User: The target is an ester cyclase from Chloroflexota.

Target sequence: MSTEHNKAIARQFFMEQDRRHGPLAPEIVADDYVARIGSNPPMDRQGHSDFGTMFYQGFPDLHHTIEEVIAEGDTTVVRFTVRGRQSADFMGIPATGKPIDVQAIAIMRFHDGKVAQLTAQFDQLGMMQQLGVIPGPEAPSA

Starting binder: MSKKEKNIDLFNKYFLKELLGIYAAIKRRGGGKEDKEALKIIRKTILSTIDKMEDPEDAEEFKEELAEA

Predicted complex (target, then binder):
Amino acid sequence: MSTEHNKAIARQFFMEQDRRHGPLAPEIVADDYVARIGSNPPMDRQGHSDFGTMFYQGFPDLHHTIEEVIAEGDTTVVRFTVRGRQSADFMGIPATGKPIDVQAIAIMRFHDGKVAQLTAQFDQLGMMQQLGVIPGPEAPSA
Amino acid sequence: MSKKEKNIDLFNKYFLKELLGIYAAIKRRGGGKEDKEALKIIRKTILSTIDKMEDPEDAEEFKEELAEA
């Protein structure tokens, strides 16, 4: 498949998560898909869909903004920003009403025109600081 | 538990491990007032997440880990 096709599918991957409020689109994601996101154990397609649904439950207006897409061979790298407001409970954190604005990077590997693997990191520390769970950097005392 | 519930429970466990690591690191450095306030917030989040756990034996293990930190 061409790199332009892979870039289009990579953008569609995140647009479909936003539209579906978490679940991955089976039309563009392989049956044997594996994702590795941060320090979590590996996820199959259903596992990543459940992970995503948990985020949209806490942040119903969650949105992915694609900042750049780079493609070579069967690989794409997507840099994106995740924004939303925590209006419901999320991972033991009661609703804070606070917004998040965090950057992430995903590396996707394609097989037969579908996304077969994903490795991603997102700014989890920044998210927790924005929600008030963890303090920001301490200023020097006088 | 359904597969979805098992997945969510697993993600919560990994979140707890991360929070416990941060809690222990802040406590070890023995910082001032701002660190003490941070520990209160993080501890509250840890306990709230433990309360939502499906497996009471896992919940007890995390409580013990928090107490030892």
């Amino acid at each position: 498949m061409s790199t332009e096709h892979n870039k289009a599918i990579a953008r569609q991957f995140f647009m479909e998560q936003d539209r579906r409020h978490g679940p991955l689109a089976p039309e563009i994601v392989a049956d044997d898909y594996v994702a590795r996101i941060g320090s979590n154990p590996p996820m199959d397609r259903q596992g990543h869909s459940d992970f995503g649904t948990m985020f949209y439950q806490g942040f119903p207006d969650l949105h992915h903004t694609i900042e750049e897409v780079i493609a070579e061979g069967d690989t794409t790298v997507v840099r994106f920003t995740v924004r939303g407001r925590q209006s419901a409970d999320f991972m033991g954190i009661p609703a804070t009403g606070k917004p998040i604005d965090v950057q992430a990077i995903a590396i996707m590997r394609f097989h037969d025109g579908k996304v077969a693997q994903l490795t991603a990191q997102f700014d989890q520390l920044g998210m927790m600081q924005q929600l008030g769970v963890i303090p920001g950097p301490e200023a020097p005392s006088a | 538990m359904s597969k979805k519930e098992k997945n969510i429970d697993l993600f919560n466990k990994y979140f707890l491990k991360e929070l416990l690591g941060i809690y222990a690191a802040i406590k070890r450095r023995g910082g001032g007032k701002e660190d003490k306030e941070a520990l209160k917030i993080i501890r509250k989040t840890i306990l709230s997440t433990i309360d939502k756990m499906e497996d009471p034996e896992d919940a007890e293990e995390f409580k013990e880990e928090l107490a030892e930190a």

Reply: All structures and binding effects here are computed predictions, not measurements.

User: The first step combines p.Phe11Tyr and p.Ile41Thr. The binder's Phe11 rests against target Met43, Phe51 and Met54, and its Ile41 against Val133. What happens?

Reply: The design is predicted to bind far better and becomes the incumbent, the best so far. Tyr11 keeps the ring's contacts and hydrogen-bonds to the target's Gly47 backbone, while Thr41 still meets Val133. The hydroxyl plausibly anchors the ring, though either replacement could contribute.

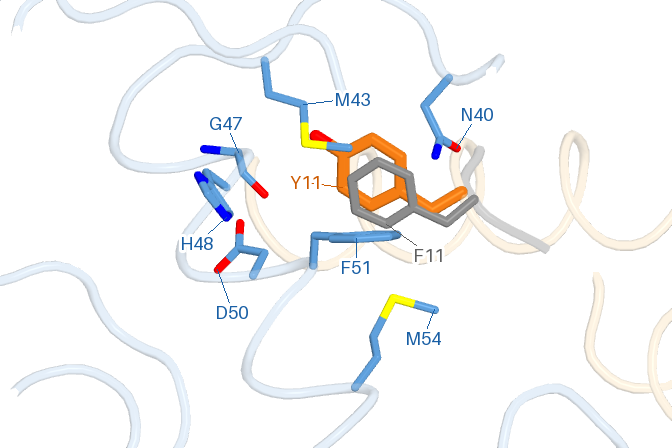
Replacement p.Phe11Tyr near Met43, Gly47, Phe51 and Met54, with the old side chain gray, the new orange and target residues blue. Throughout, dashed lines are the polar contacts of just the one model drawn; the text counts only contacts that most of the models share.

User: What about p.Asn7Leu? Asn7 hydrogen-bonds to target Asp50.

Reply: A large predicted loss follows, with no reliable pose. Leucine is similar in size but cannot hydrogen-bond to the carboxylate, which probably matters.

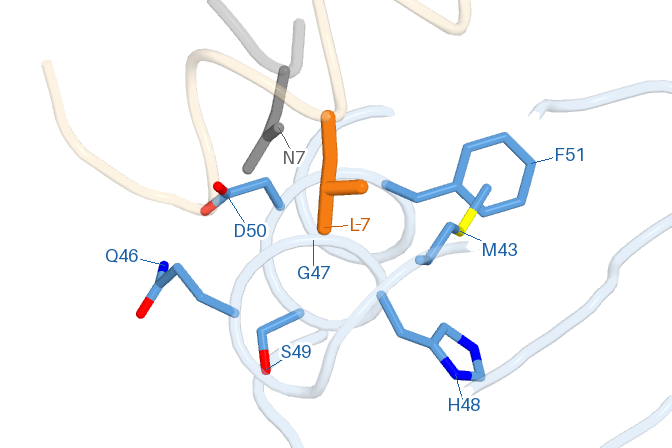
Replacement p.Asn7Leu, overlaid on the earlier pose, near target Asp50.

User: Next come p.Phe15Asn and p.Glu18Ile. Phe15 sits against target Met91, Ile93 and Met128, and Glu18 hydrogen-bonds to Ser39.

Reply: Together they are predicted to diminish binding sharply. Asn15 retains Met91 and hydrogen-bonds to Gln124 but gives up Ile93 and Met128, while Ile18 only grazes Ser39 and Gln124. Lost hydrophobic cover, the missing Ser39 bond or both may be responsible.

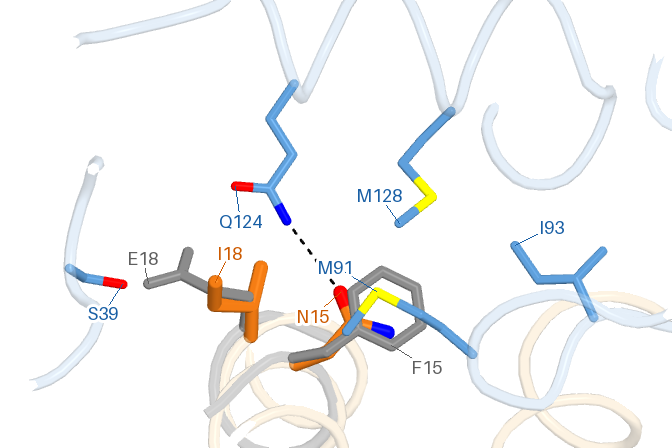
Replacements p.Phe15Asn and p.Glu18Ile near target Ser39, Met91, Ile93 and Met128.

User: And p.Tyr14Ser with p.Phe15Arg? Tyr14 lies against target Pro41, and Phe15 on the Met91 patch.

Reply: This pair is predicted to bind much worse, and its placement is uncertain. Serine offers proline little surface and arginine brings charge to a greasy patch, so either could be costly.

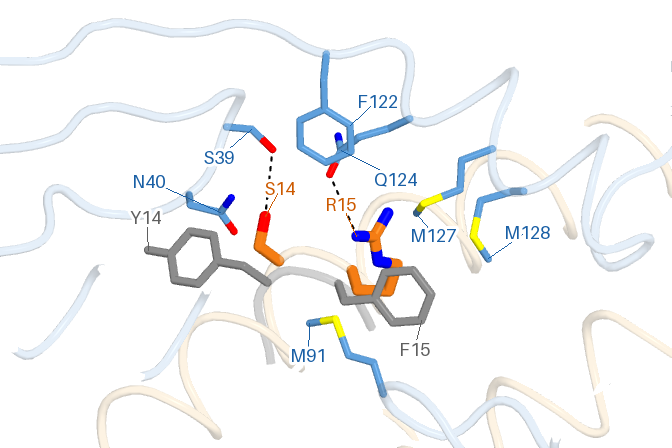
Replacements p.Tyr14Ser and p.Phe15Arg near target Ser39, Met91 and Met128.

User: How do p.Leu10Val and p.Glu18Ala fare? Leu10 touches target Pro41, and Glu18 bonds to Ser39.

Reply: The predicted loss is large, and no dependable pose emerges. Both side chains shrink, perhaps falling short of their partners on this target loop.

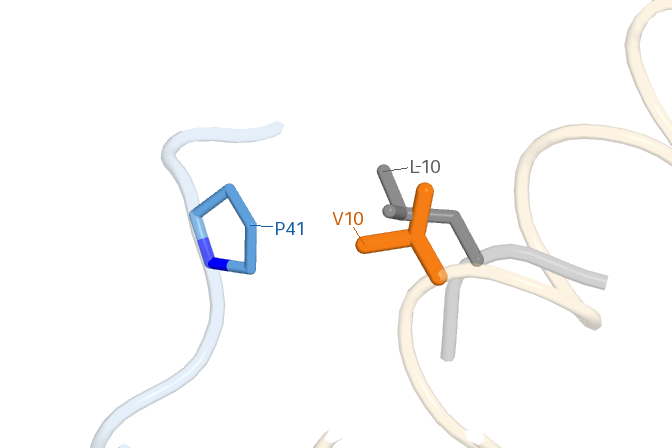
Replacement p.Leu10Val beside target Pro41.

User: Consider p.Tyr11His with p.Asn12Ser. Tyr11 nestles by target Met43, Phe51 and Met54 and bonds to Gly47; Asn12 just brushes Met54 and Met91.

Reply: They are predicted to diminish binding greatly, leaving the pose unresolved. Shorter, more polar histidine may fill the site poorly, although the serine's effect is not separated.

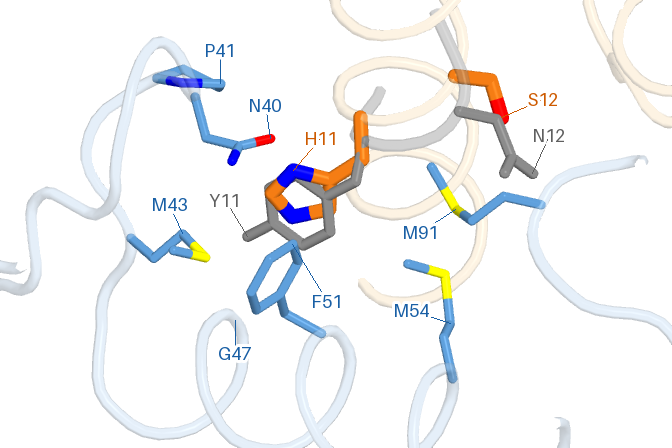
Replacements p.Tyr11His and p.Asn12Ser near target Met43, Gly47, Phe51 and Met54.

User: What does p.Ile22Ala do? Ile22 leans on target Ile134.

Reply: Predicted binding is about the same, so the incumbent stays. Ala22 hardly reaches Ile134, suggesting that this contact contributes little.

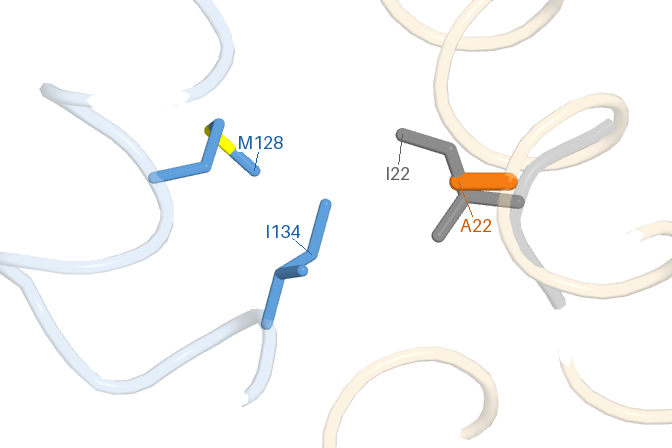
Replacement p.Ile22Ala near target Met128 and Ile134.

User: Now p.Leu10Lys and p.Tyr14Leu, where both original residues press on target Pro41.

Reply: The variant is predicted to bind far worse and has no trustworthy pose. Proline rings often pair well with aromatic and nonpolar groups, so the lost ring or the added charge could explain it.

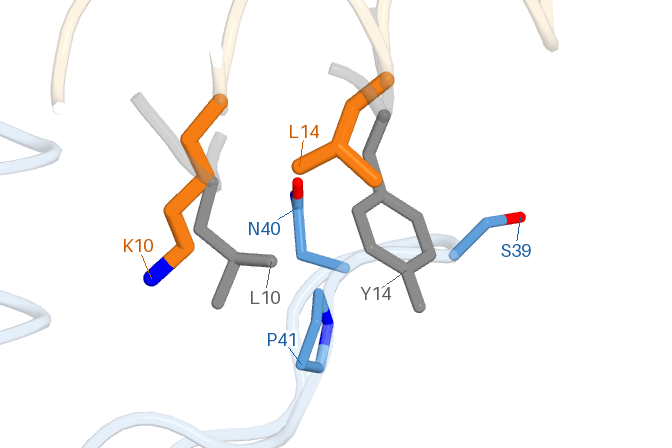
Replacements p.Leu10Lys and p.Tyr14Leu around target Pro41.

User: What about p.Thr45Ile? In the incumbent, Thr45 lightly touches target Gly92, Ile93 and Val133.

Reply: It is predicted to boost binding and joins Tyr11 and Thr41 in a new incumbent. Ile45 packs against those same residues, probably because a larger, nonpolar side chain suits them. Binder Phe15 also gains Gln124 and Ile22 gains Met128, while Thr49 loses a hydrogen bond to the Met91 backbone.

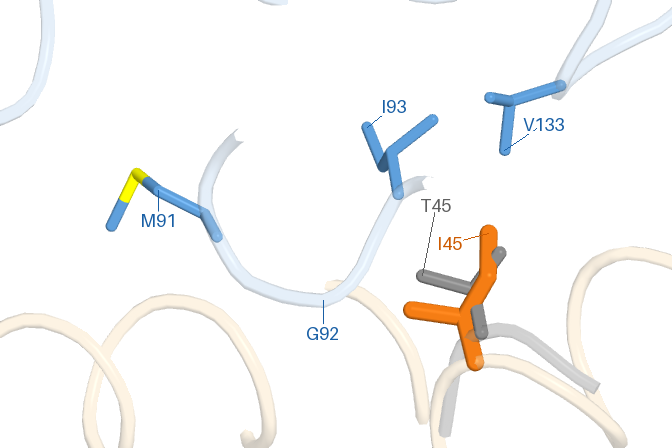
Replacement p.Thr45Ile near target Gly92, Ile93 and Val133.

User: And p.Tyr11Glu alone? Tyr11 still bonds to target Gly47 amid Met43, Phe51 and Met54.

Reply: That brings a large predicted loss. The binder adopts a different pose, with Glu11 touching target Gly38 and hydrogen-bonding to Gln121. The original hydrophobic site likely tolerates a carboxylate poorly.

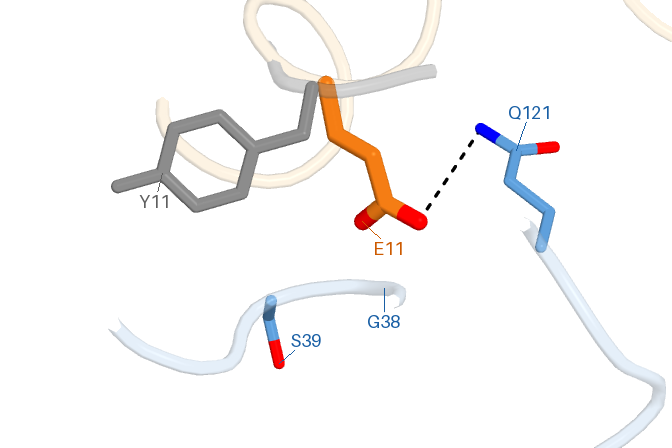
Replacement p.Tyr11Glu near target Gly38 and Gln121, with the old binder overlaid on the new pose.

User: The next step pairs p.Gly32Ser with p.Thr49Asn. Gly32, in a binder loop, has no stable target contact, and Thr49 skims Met91 and Gly92.

Reply: Predicted binding hardly moves, and neither is kept. Ser32 remains uninvolved, while Asn49 hydrogen-bonds to the Met91 backbone. The Phe15 contact with Gln124 and the Ile22 contact with Met128 disappear, possibly offsetting that bond.

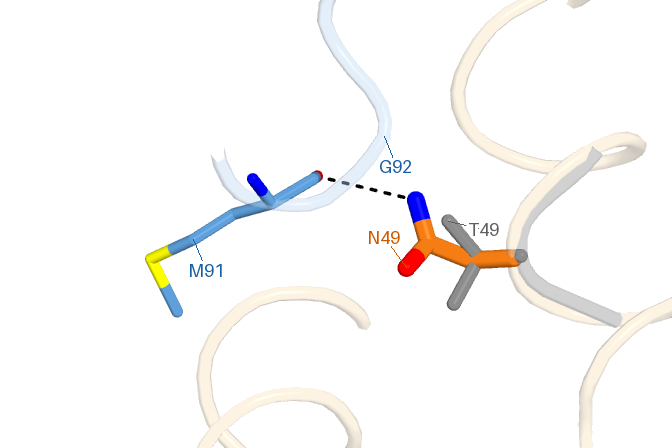
Replacement p.Thr49Asn beside target Met91 and Gly92.

User: What of p.Ile8Leu and p.Glu18Tyr? Ile8 contacts target Met54, and Glu18 bonds to Ser39.

Reply: This design is predicted to bind worse. Leu8 keeps Met54 and adds Asp50, while Tyr18 trades the Ser39 bond for contact with Gln124. Phe15 loses Gln124, and Ile22 loses Met128. The Ser39 bond may matter, but Glu18 never changes alone.

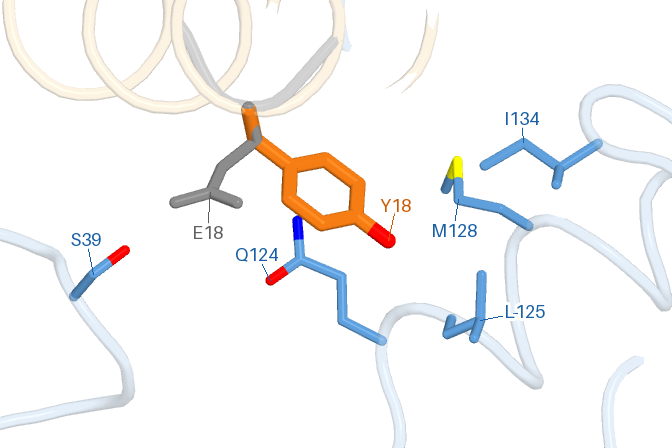
Replacement p.Glu18Tyr near target Ser39 and Gln124.

User: Then p.Lys3Trp with p.Asn7Arg? Lys3 forms a salt bridge with target Asp44 and touches Gln46; Asn7 bonds to Asp50.

Reply: A steep predicted loss results, without a credible pose. Tryptophan cannot form the salt bridge, and arginine, though opposite in charge to Asp50, may be too long here.

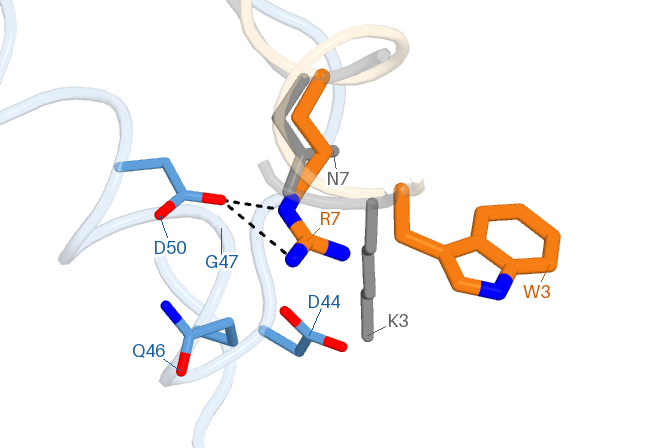
Replacements p.Lys3Trp and p.Asn7Arg near target Asp44, Gln46 and Asp50.

User: How about p.Ile42Leu and p.Ile45Arg? Ile42 meets target Ile134, and Ile45 covers Gly92, Ile93 and Val133.

Reply: They are predicted to diminish binding. Leu42 still meets Ile134, but Arg45 keeps only Val133, and Phe15 loses Gln124. Charge on a nonpolar patch seems the likelier cause, though this is not isolated.

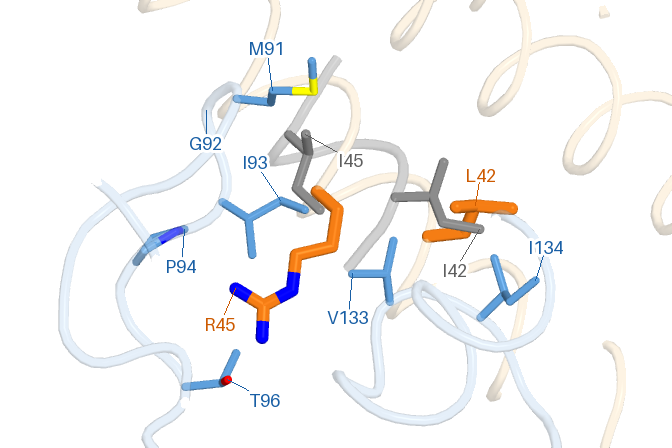
Replacements p.Ile42Leu and p.Ile45Arg near target Gly92, Ile93, Val133 and Ile134.

User: And p.Tyr11Phe with p.Ile45Val? Tyr11 bonds to target Gly47 beside Phe51, and Ile45 spans Gly92, Ile93 and Val133.

Reply: The combination is predicted to bind much worse. Phe11 keeps its hydrophobic neighbors and touches Asp50 but loses Gly47, and Val45 loses Gly92. Binder Ser48 picks up Gly92 and Thr41 picks up Val133, while Phe15 loses Gln124 and Ile22 loses Met128. This fits a role for the tyrosine hydroxyl, although the smaller valine may share the cost.

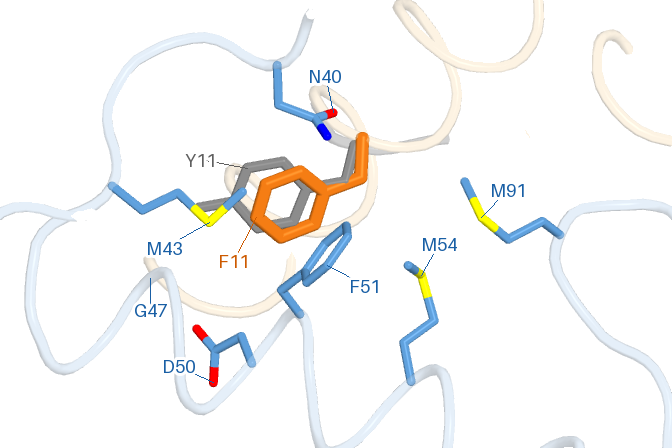
Replacement p.Tyr11Phe near target Met43, Gly47, Phe51 and Met54.

User: What does p.Thr49Asn do by itself? Thr49 makes only glancing contact with target Met91 and Gly92.

Reply: Predicted binding is essentially unchanged, and the incumbent stands. Asn49 again bonds to the Met91 backbone, and Phe15 loses Gln124. An added hydrogen bond evidently need not bring a net gain.

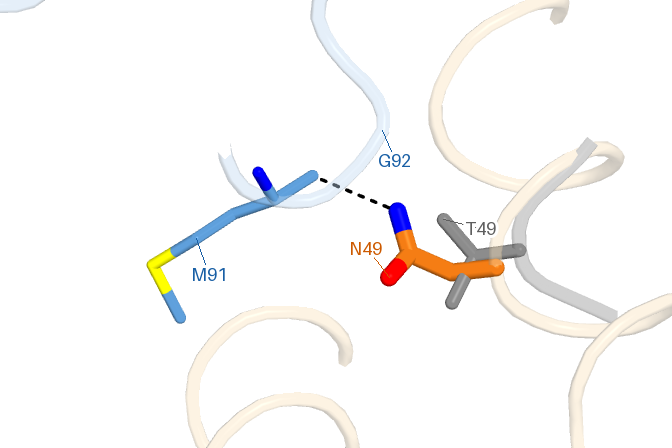
Replacement p.Thr49Asn next to target Met91 and Gly92.

User: Which design is best overall, and what does this target want?

Reply: The best carries p.Phe11Tyr, p.Ile41Thr and p.Thr45Ile. It has a confidently modelled interface and is predicted to bind far better than the start.

Final binder: MSKKEKNIDLYNKYFLKELLGIYAAIKRRGGGKEDKEALKTIRKIILSTIDKMEDPEDAEEFKEELAEA

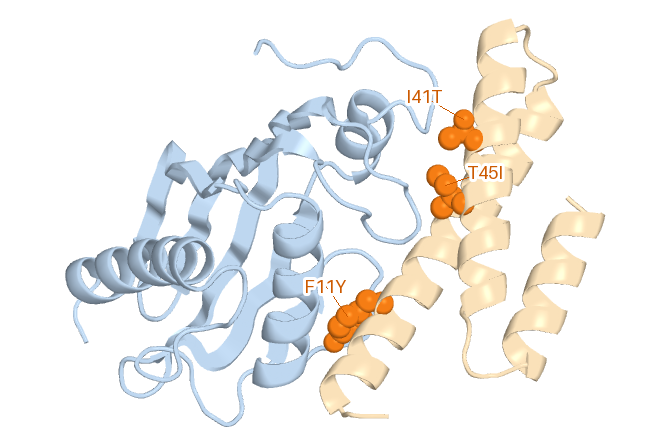
The whole final complex, with the target pale blue, the binder pale orange and side chains differing from the start as orange spheres.

On the binder's first helix, the predictions favor Tyr11, an aromatic ring against target Met43, Phe51 and Met54 with a hydroxyl for the Gly47 backbone, and Asn7, a compact polar partner for Asp50. On the second helix, they favor hydrophobic Ile45 against Gly92, Ile93 and Val133.

With less certainty, since the evidence comes from paired replacements, they favor keeping Leu10 and Tyr14 on target Pro41, Phe15 on Met91, Ile93 and Met128, Glu18 bonded to Ser39, and Lys3 paired with Asp44. Binder positions 22, 32 and 49 tolerate the replacements tried.

The predictions argue against putting charge on the hydrophobic patches, shrinking the aromatic side chains, or swapping polar anchors for greasy residues.